Engineer: The starting design is a nanobody against a Holliday junction resolvase from Rudiviridae, with each chain numbered sequentially.

Target: MKNFRASGKYYEYKALDFLKQNGFFALRIPVSGTGKQPLPDIIAVRENTIYPIEVKSTSKNRIVIDDFQINKLFEFCKILSFCNCKPAILVFFKKYKNVILQEVYRNERTEIYFKK

Starting nanobody: QVQLVESGGGLVQAGGSLRLSCAASGFSVSTNVMAWYRQAPGKEREWVAAIDGRSGSTRYADSVKGRFTISRDNAKNTVYLQMNSLKPEDTAVYYCNVLKDNRGRIAQQYWGQGTQVTVSA

How does it sit?

Analyst: Nothing here is measured in a lab; structures and effects alike are computed predictions. CDR3 runs along a target strand, with binder A107 pairing backbones with target L101, and binder Q108 resting on target I100 and F114. Against a target helix, binder L99 covers F18 and N22, V33 meets N22, W47 meets Q21, and R59 hydrogen-bonds to the K20 backbone.

Engineer: Taking the best design so far as the parent each time, is the Q108V variant worth pursuing for binding?

Analyst: No, it is predicted to bind worse. Without this CDR3 glutamine against target I100 and F114, no reliable pose emerges. Short, branched valine may lack the reach or polar tip the site needs.

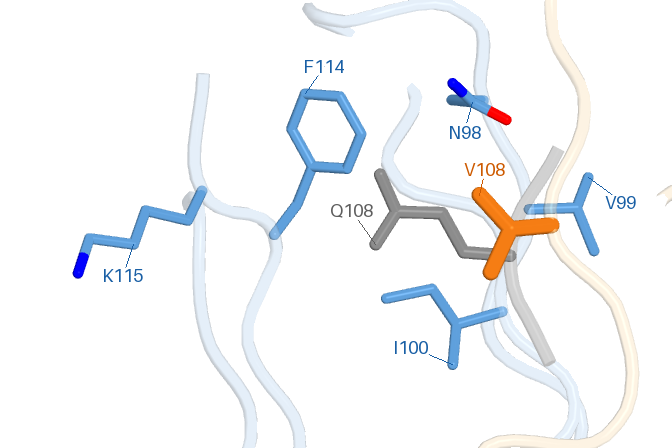
Q108V beside target I100 and F114, with the old side chain gray, the new one orange and target residues blue. Each close-up shows one of several predicted models, with close polar atoms joined by dashes; the text goes by what most predictions agree on, which may be fewer bonds.

Engineer: What would you expect A107K to do to binding?

Analyst: Probably strengthen it greatly, so this becomes the parent. Lysine keeps the backbone pairing with target L101 and also lies against that residue. Its long hydrocarbon stem may supply packing that alanine cannot, apparently outweighing its nearness to the target's positive R46.

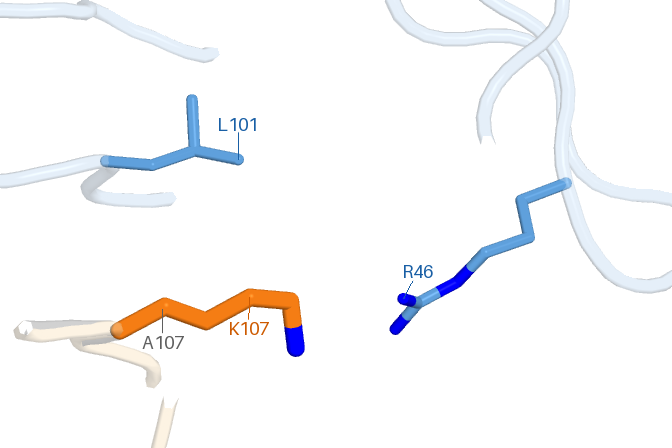
A107K with target R46 and L101.

Engineer: Good or bad for binding: V33S with R54H?

Analyst: Bad, by prediction. In CDR1, serine only grazes target N22, where valine packed. In CDR2, histidine gives up arginine's salt bridge to target E47. Either loss could matter, and new contacts elsewhere with target Q21 and V99 do not make up the difference.

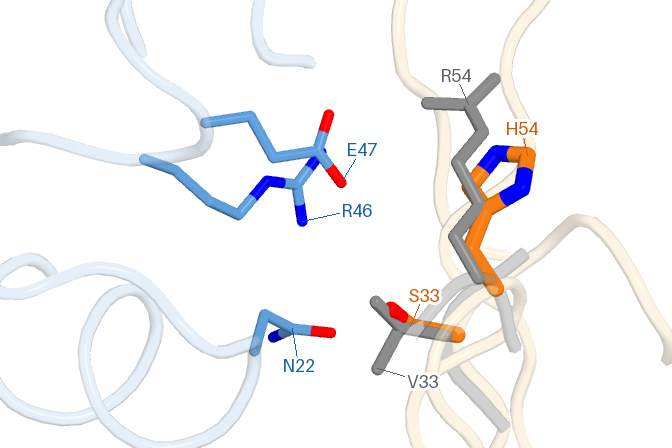
V33S and R54H with target N22, R46 and E47.

Engineer: Is R54I with G104M deleterious to binding?

Analyst: Yes, severely so in the prediction. Isoleucine cannot form the salt bridge to target E47. Methionine finds no stable contact where the CDR3 glycine brushed target Q102 and E103. Losing glycine's flexibility may strain the loop, but the two effects cannot be separated.

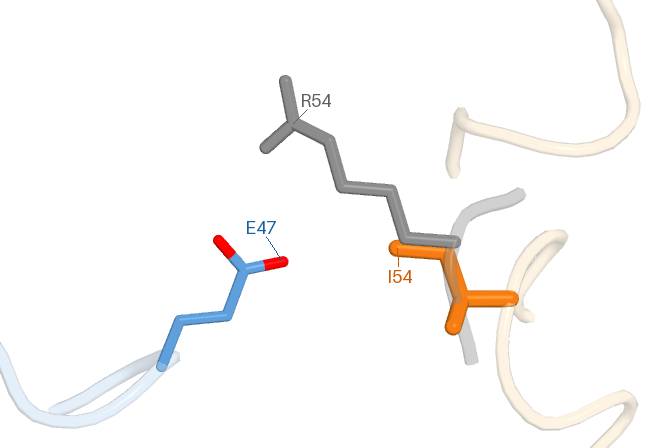
R54I with target E47.

Engineer: Do R59H and Q108S together make this a weaker binder?

Analyst: Yes, a far weaker one is predicted, with no dependable pose. Arginine had reached the target's K20 backbone, and glutamine its I100 and F114. Both replacements are shorter and may fall short, though neither can be blamed alone.

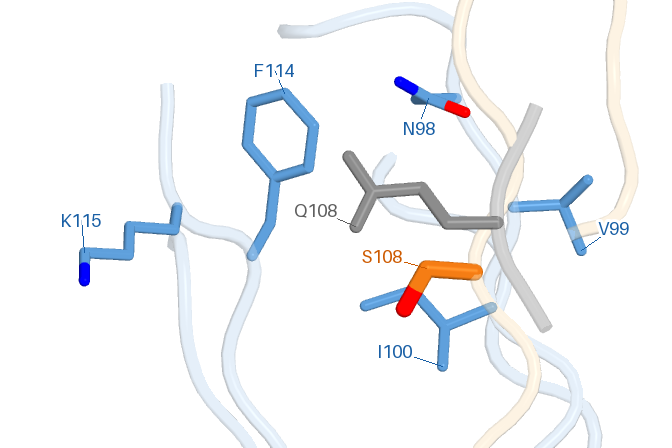
Q108S with target I100, F114 and K115.

Engineer: Is L99Y worth pursuing?

Analyst: No, it is expected to bind much worse, and its placement becomes uncertain. Leucine, at the start of CDR3, sat against target F18 and N22. Tyrosine's hydroxyl may be hard to accommodate there, though no trustworthy pose confirms that.

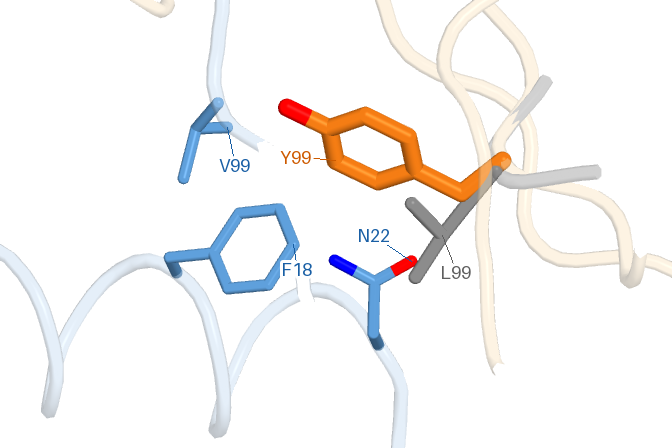
L99Y with target F18, N22 and V99.

Engineer: What should R105N with K107F do to binding?

Analyst: Probably weaken it. Both CDR3 positions keep their backbone bonds. Asparagine loses arginine's salt bridge to target E103 and its contact with target Y105. Phenylalanine still lies on target L101, so merely covering that leucine does not seem to guarantee a good result.

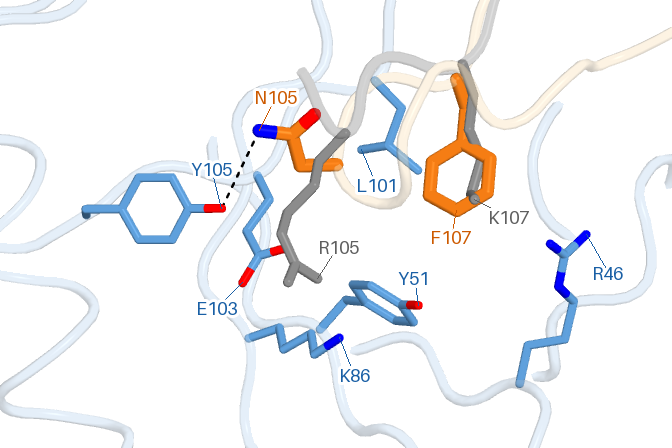
R105N and K107F with target R46, L101, E103 and Y105.

Engineer: Good or bad: R54L with R105N?

Analyst: Neither, as modelled, so the parent stays. The salt bridges to target E47 and E103 both go, while asparagine keeps the E103 backbone bond and touches target Y105. Neither bridge appears essential, which casts suspicion on K107F and G104M in the earlier pairs, without proving it.

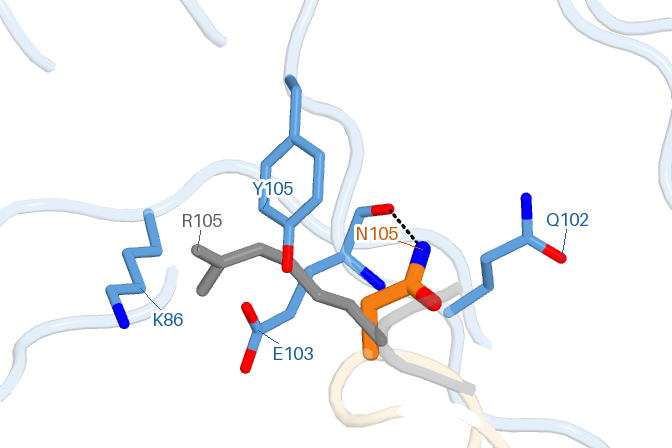
R105N with target K86, E103 and Y105.

Engineer: Is D52N with R105A deleterious?

Analyst: Yes, it is predicted to be. In CDR2, asparagine replaces a like-charge encounter with target E47 by a hydrogen bond. Alanine loses the salt bridge to target E103 but keeps the backbone bond and packing. The contacts do not readily explain the decline.

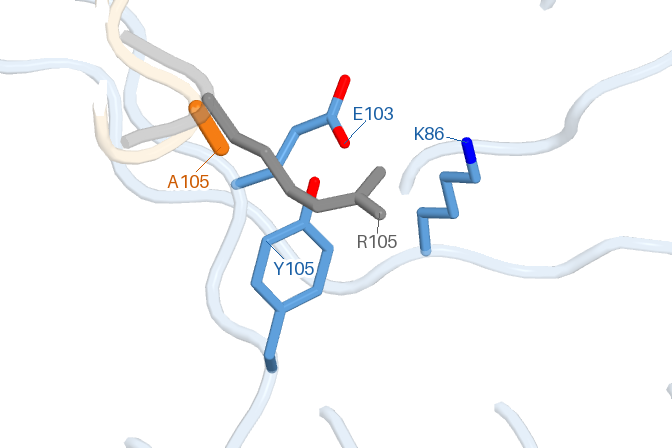
R105A with target K86, E103 and Y105.

Engineer: Do L99F and R105G make it a weaker binder?

Analyst: No, a much stronger one is predicted, and this is the new parent. Phenylalanine covers target F18 and N22 as leucine did. Glycine keeps only the backbone bond to target E103, and removes a positive charge near target K86. Binder Q109 and W111 gain hydrogen bonds to the backbones of target V99 and K97, respectively. A ring without tyrosine's hydroxyl and a more pliable loop may seat CDR3 better, but the credit belongs to the pair.

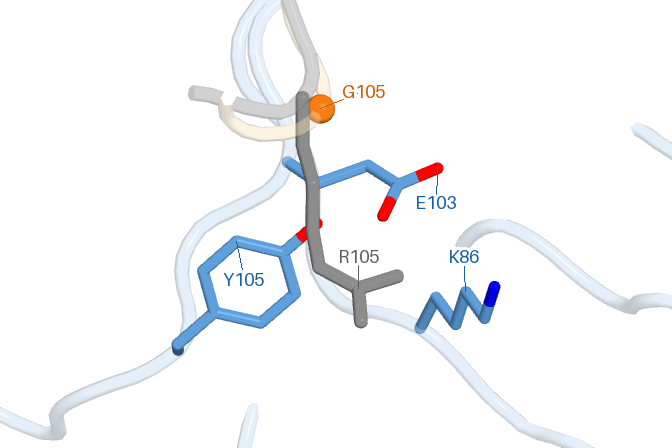
R105G with target K86, E103 and Y105.

Engineer: Is D101L with G104Q worth pursuing?

Analyst: No, predicted binding is far worse. The old CDR3 residues only skimmed target R46 and Y105, and the new ones hold no lasting contact. Yet the pose shifts, losing the backbone bond to target E103 and packing on target L101 and I100. One or both original residues may help shape the loop.

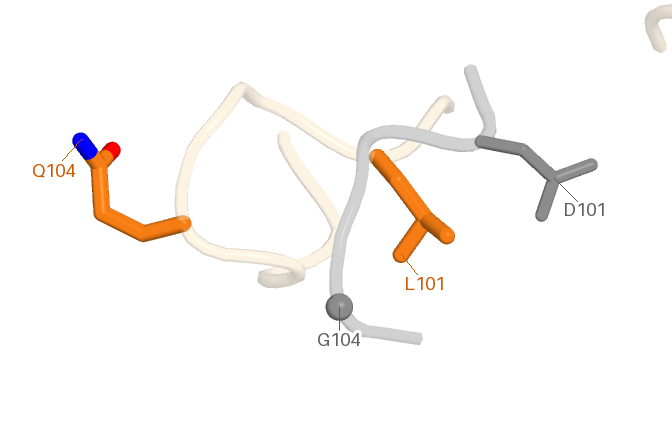
G104Q and D101L, with the old binder laid onto the new pose and no target residue close enough to draw.

Engineer: What would you expect from G105R with K107A?

Analyst: Probably weaker binding. Arginine adds packing on target E103 and Y105 and a hydrogen bond to the latter, but alanine no longer packs on target L101. Binder Q108 also loses target I100, F114 and the K115 backbone. This fits lysine helping to seat its neighbor, though arginine could contribute to the loss.

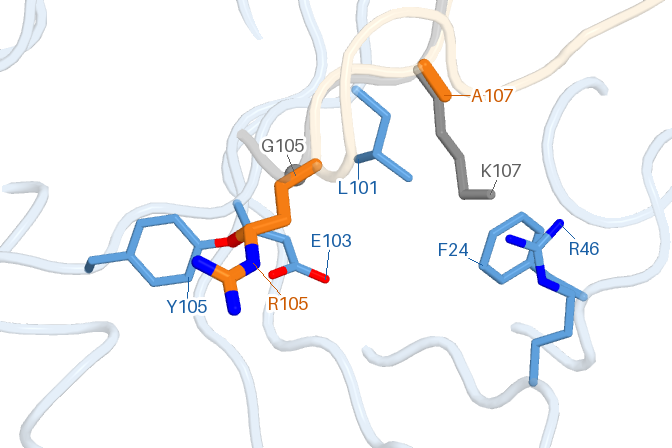
G105R and K107A with target L101, E103 and Y105.

Engineer: Good or bad: G104S?

Analyst: Neither, in the prediction, and it is not kept. Serine skims target Y105 just as glycine did. Binder K107 and Q108 lose packing while F99 picks up target L101. A small side chain seems tolerable here.

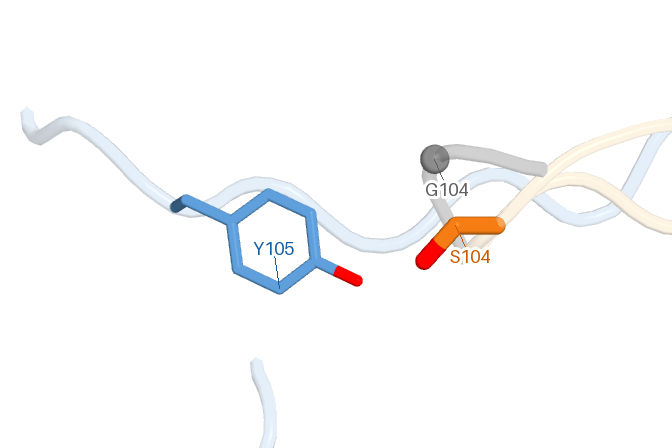
G104S with target Y105.

Engineer: Is Q108W deleterious?

Analyst: Yes, the predicted loss is large, with no convincing pose. In this parent, glutamine lies on target I100 and F114 and hydrogen-bonds to the target's K115 backbone. Since valine also fared poorly, the site seems to need a slender chain with a polar end more than hydrophobic surface.

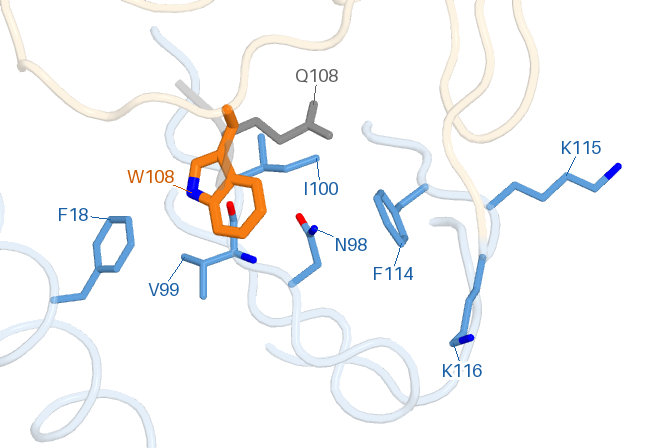
Q108W with target I100, F114 and K115.

Engineer: Do F99L and I106T weaken binding?

Analyst: Yes, they are expected to. Leucine still meets target F18 and N22, and threonine trades isoleucine's packing on target Q102 for a hydrogen bond. The bonds from binder Q109 and W111 to the target's V99 and K97 backbones disappear. That suggests phenylalanine supports them, although threonine is not ruled out.

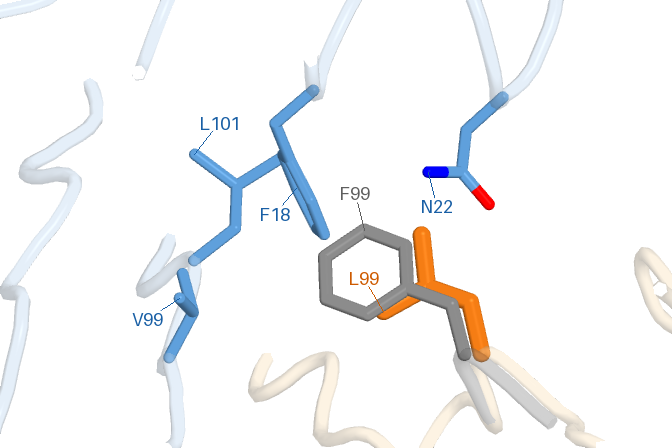
F99L with target F18, N22, V99 and L101.

Engineer: Is F99L with K107M worth pursuing?

Analyst: No, it is modelled as binding much worse. Leucine keeps its helix contacts, while methionine packs on target F24 and L101 and removes the like charge near target R46. Those look favorable, but binder Q108 loses its bond to target K115, and Q109 loses its hold on target V99. Local gains may come at the expense of the loop's overall fit.

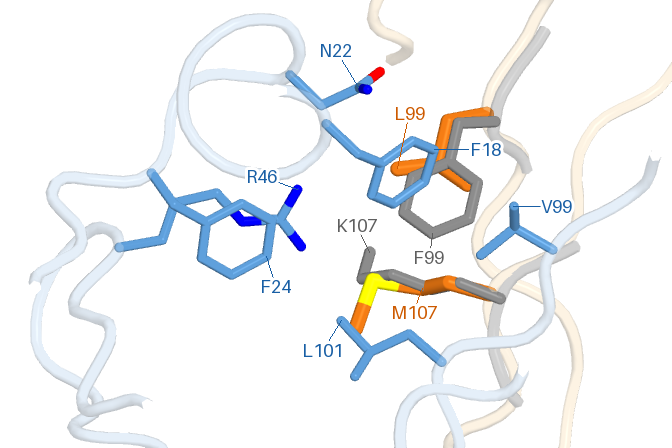
K107M and F99L with target F18, N22, F24, R46 and L101.

Engineer: What should R59K do?

Analyst: Probably nothing much, so the parent stands. Lysine retains the hydrogen bond to the target's K20 backbone, while packing on target Q21 lapses, as does binder Q108's on target F114. Either long, positive side chain seems adequate.

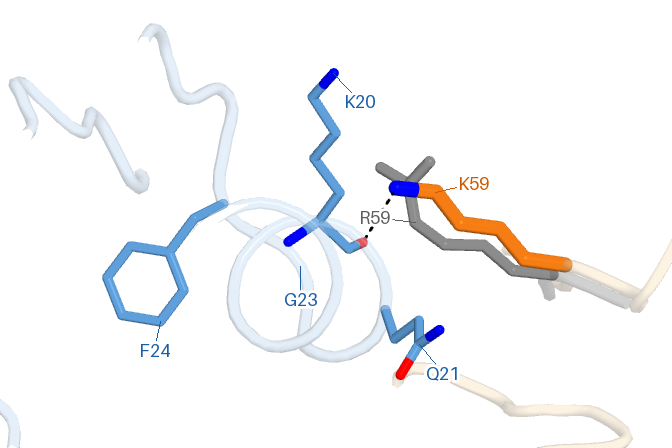
R59K with target K20 and Q21.

Engineer: Good or bad: V33Q with G105Y?

Analyst: Very bad, by prediction. Glutamine touches target N22 as valine did. Tyrosine keeps the backbone bond and adds packing on target Q102, E103 and Y105. However, binder Q108 comes off target I100, and Q109 off target V99. Added bulk at either position may unseat the rest of CDR3.

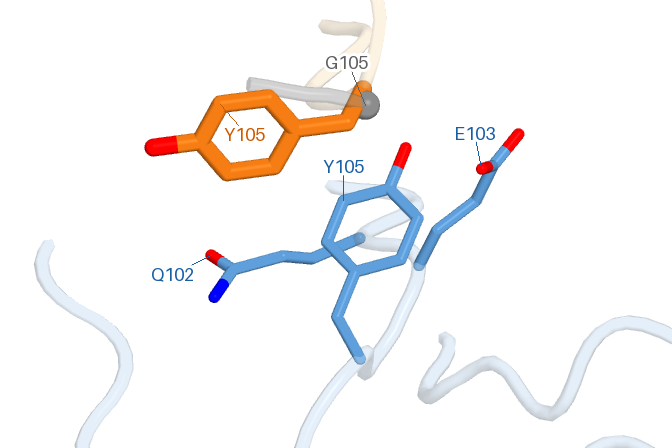
G105Y with target Q102, E103 and Y105.

Engineer: Which design comes out best overall?

Analyst: The one carrying A107K, L99F and R105G. Its modelled interface is confident, and it is predicted to bind far better than the start.

Final nanobody: QVQLVESGGGLVQAGGSLRLSCAASGFSVSTNVMAWYRQAPGKEREWVAAIDGRSGSTRYADSVKGRFTISRDNAKNTVYLQMNSLKPEDTAVYYCNVFKDNRGGIKQQYWGQGTQVTVSA

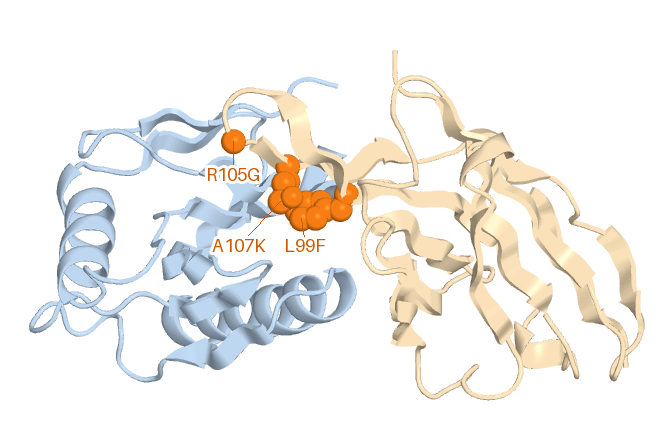
The final complex, with the target pale blue, the binder pale orange and side chains that differ from the start as orange spheres.

Engineer: What does this target want from a binder?

Analyst: The predictions favor a CDR3 seated along the target's K97 to E103 strand, held by backbone bonds from binder positions 105, 107 and 109 and supported by framework W111. They favor lysine at binder 107, lying on target L101, and glutamine at 108, spanning target I100, F114 and K115. Phenylalanine at binder 99, against target F18 and N22, and glycine at 105 are favored as a pair. Binder 59 takes arginine or lysine to reach the target's K20 backbone. Keeping binder V33, D101 and I106, and a small residue at 104, is prudent, though that rests largely on paired swaps.

The predictions disfavor replacing binder Q108, putting tyrosine at 99 and, less certainly, adding bulk at 104 or 105. Salt bridges to target E47 and E103 appear dispensable, and extra local contacts are a poor trade when the rest of CDR3 loosens.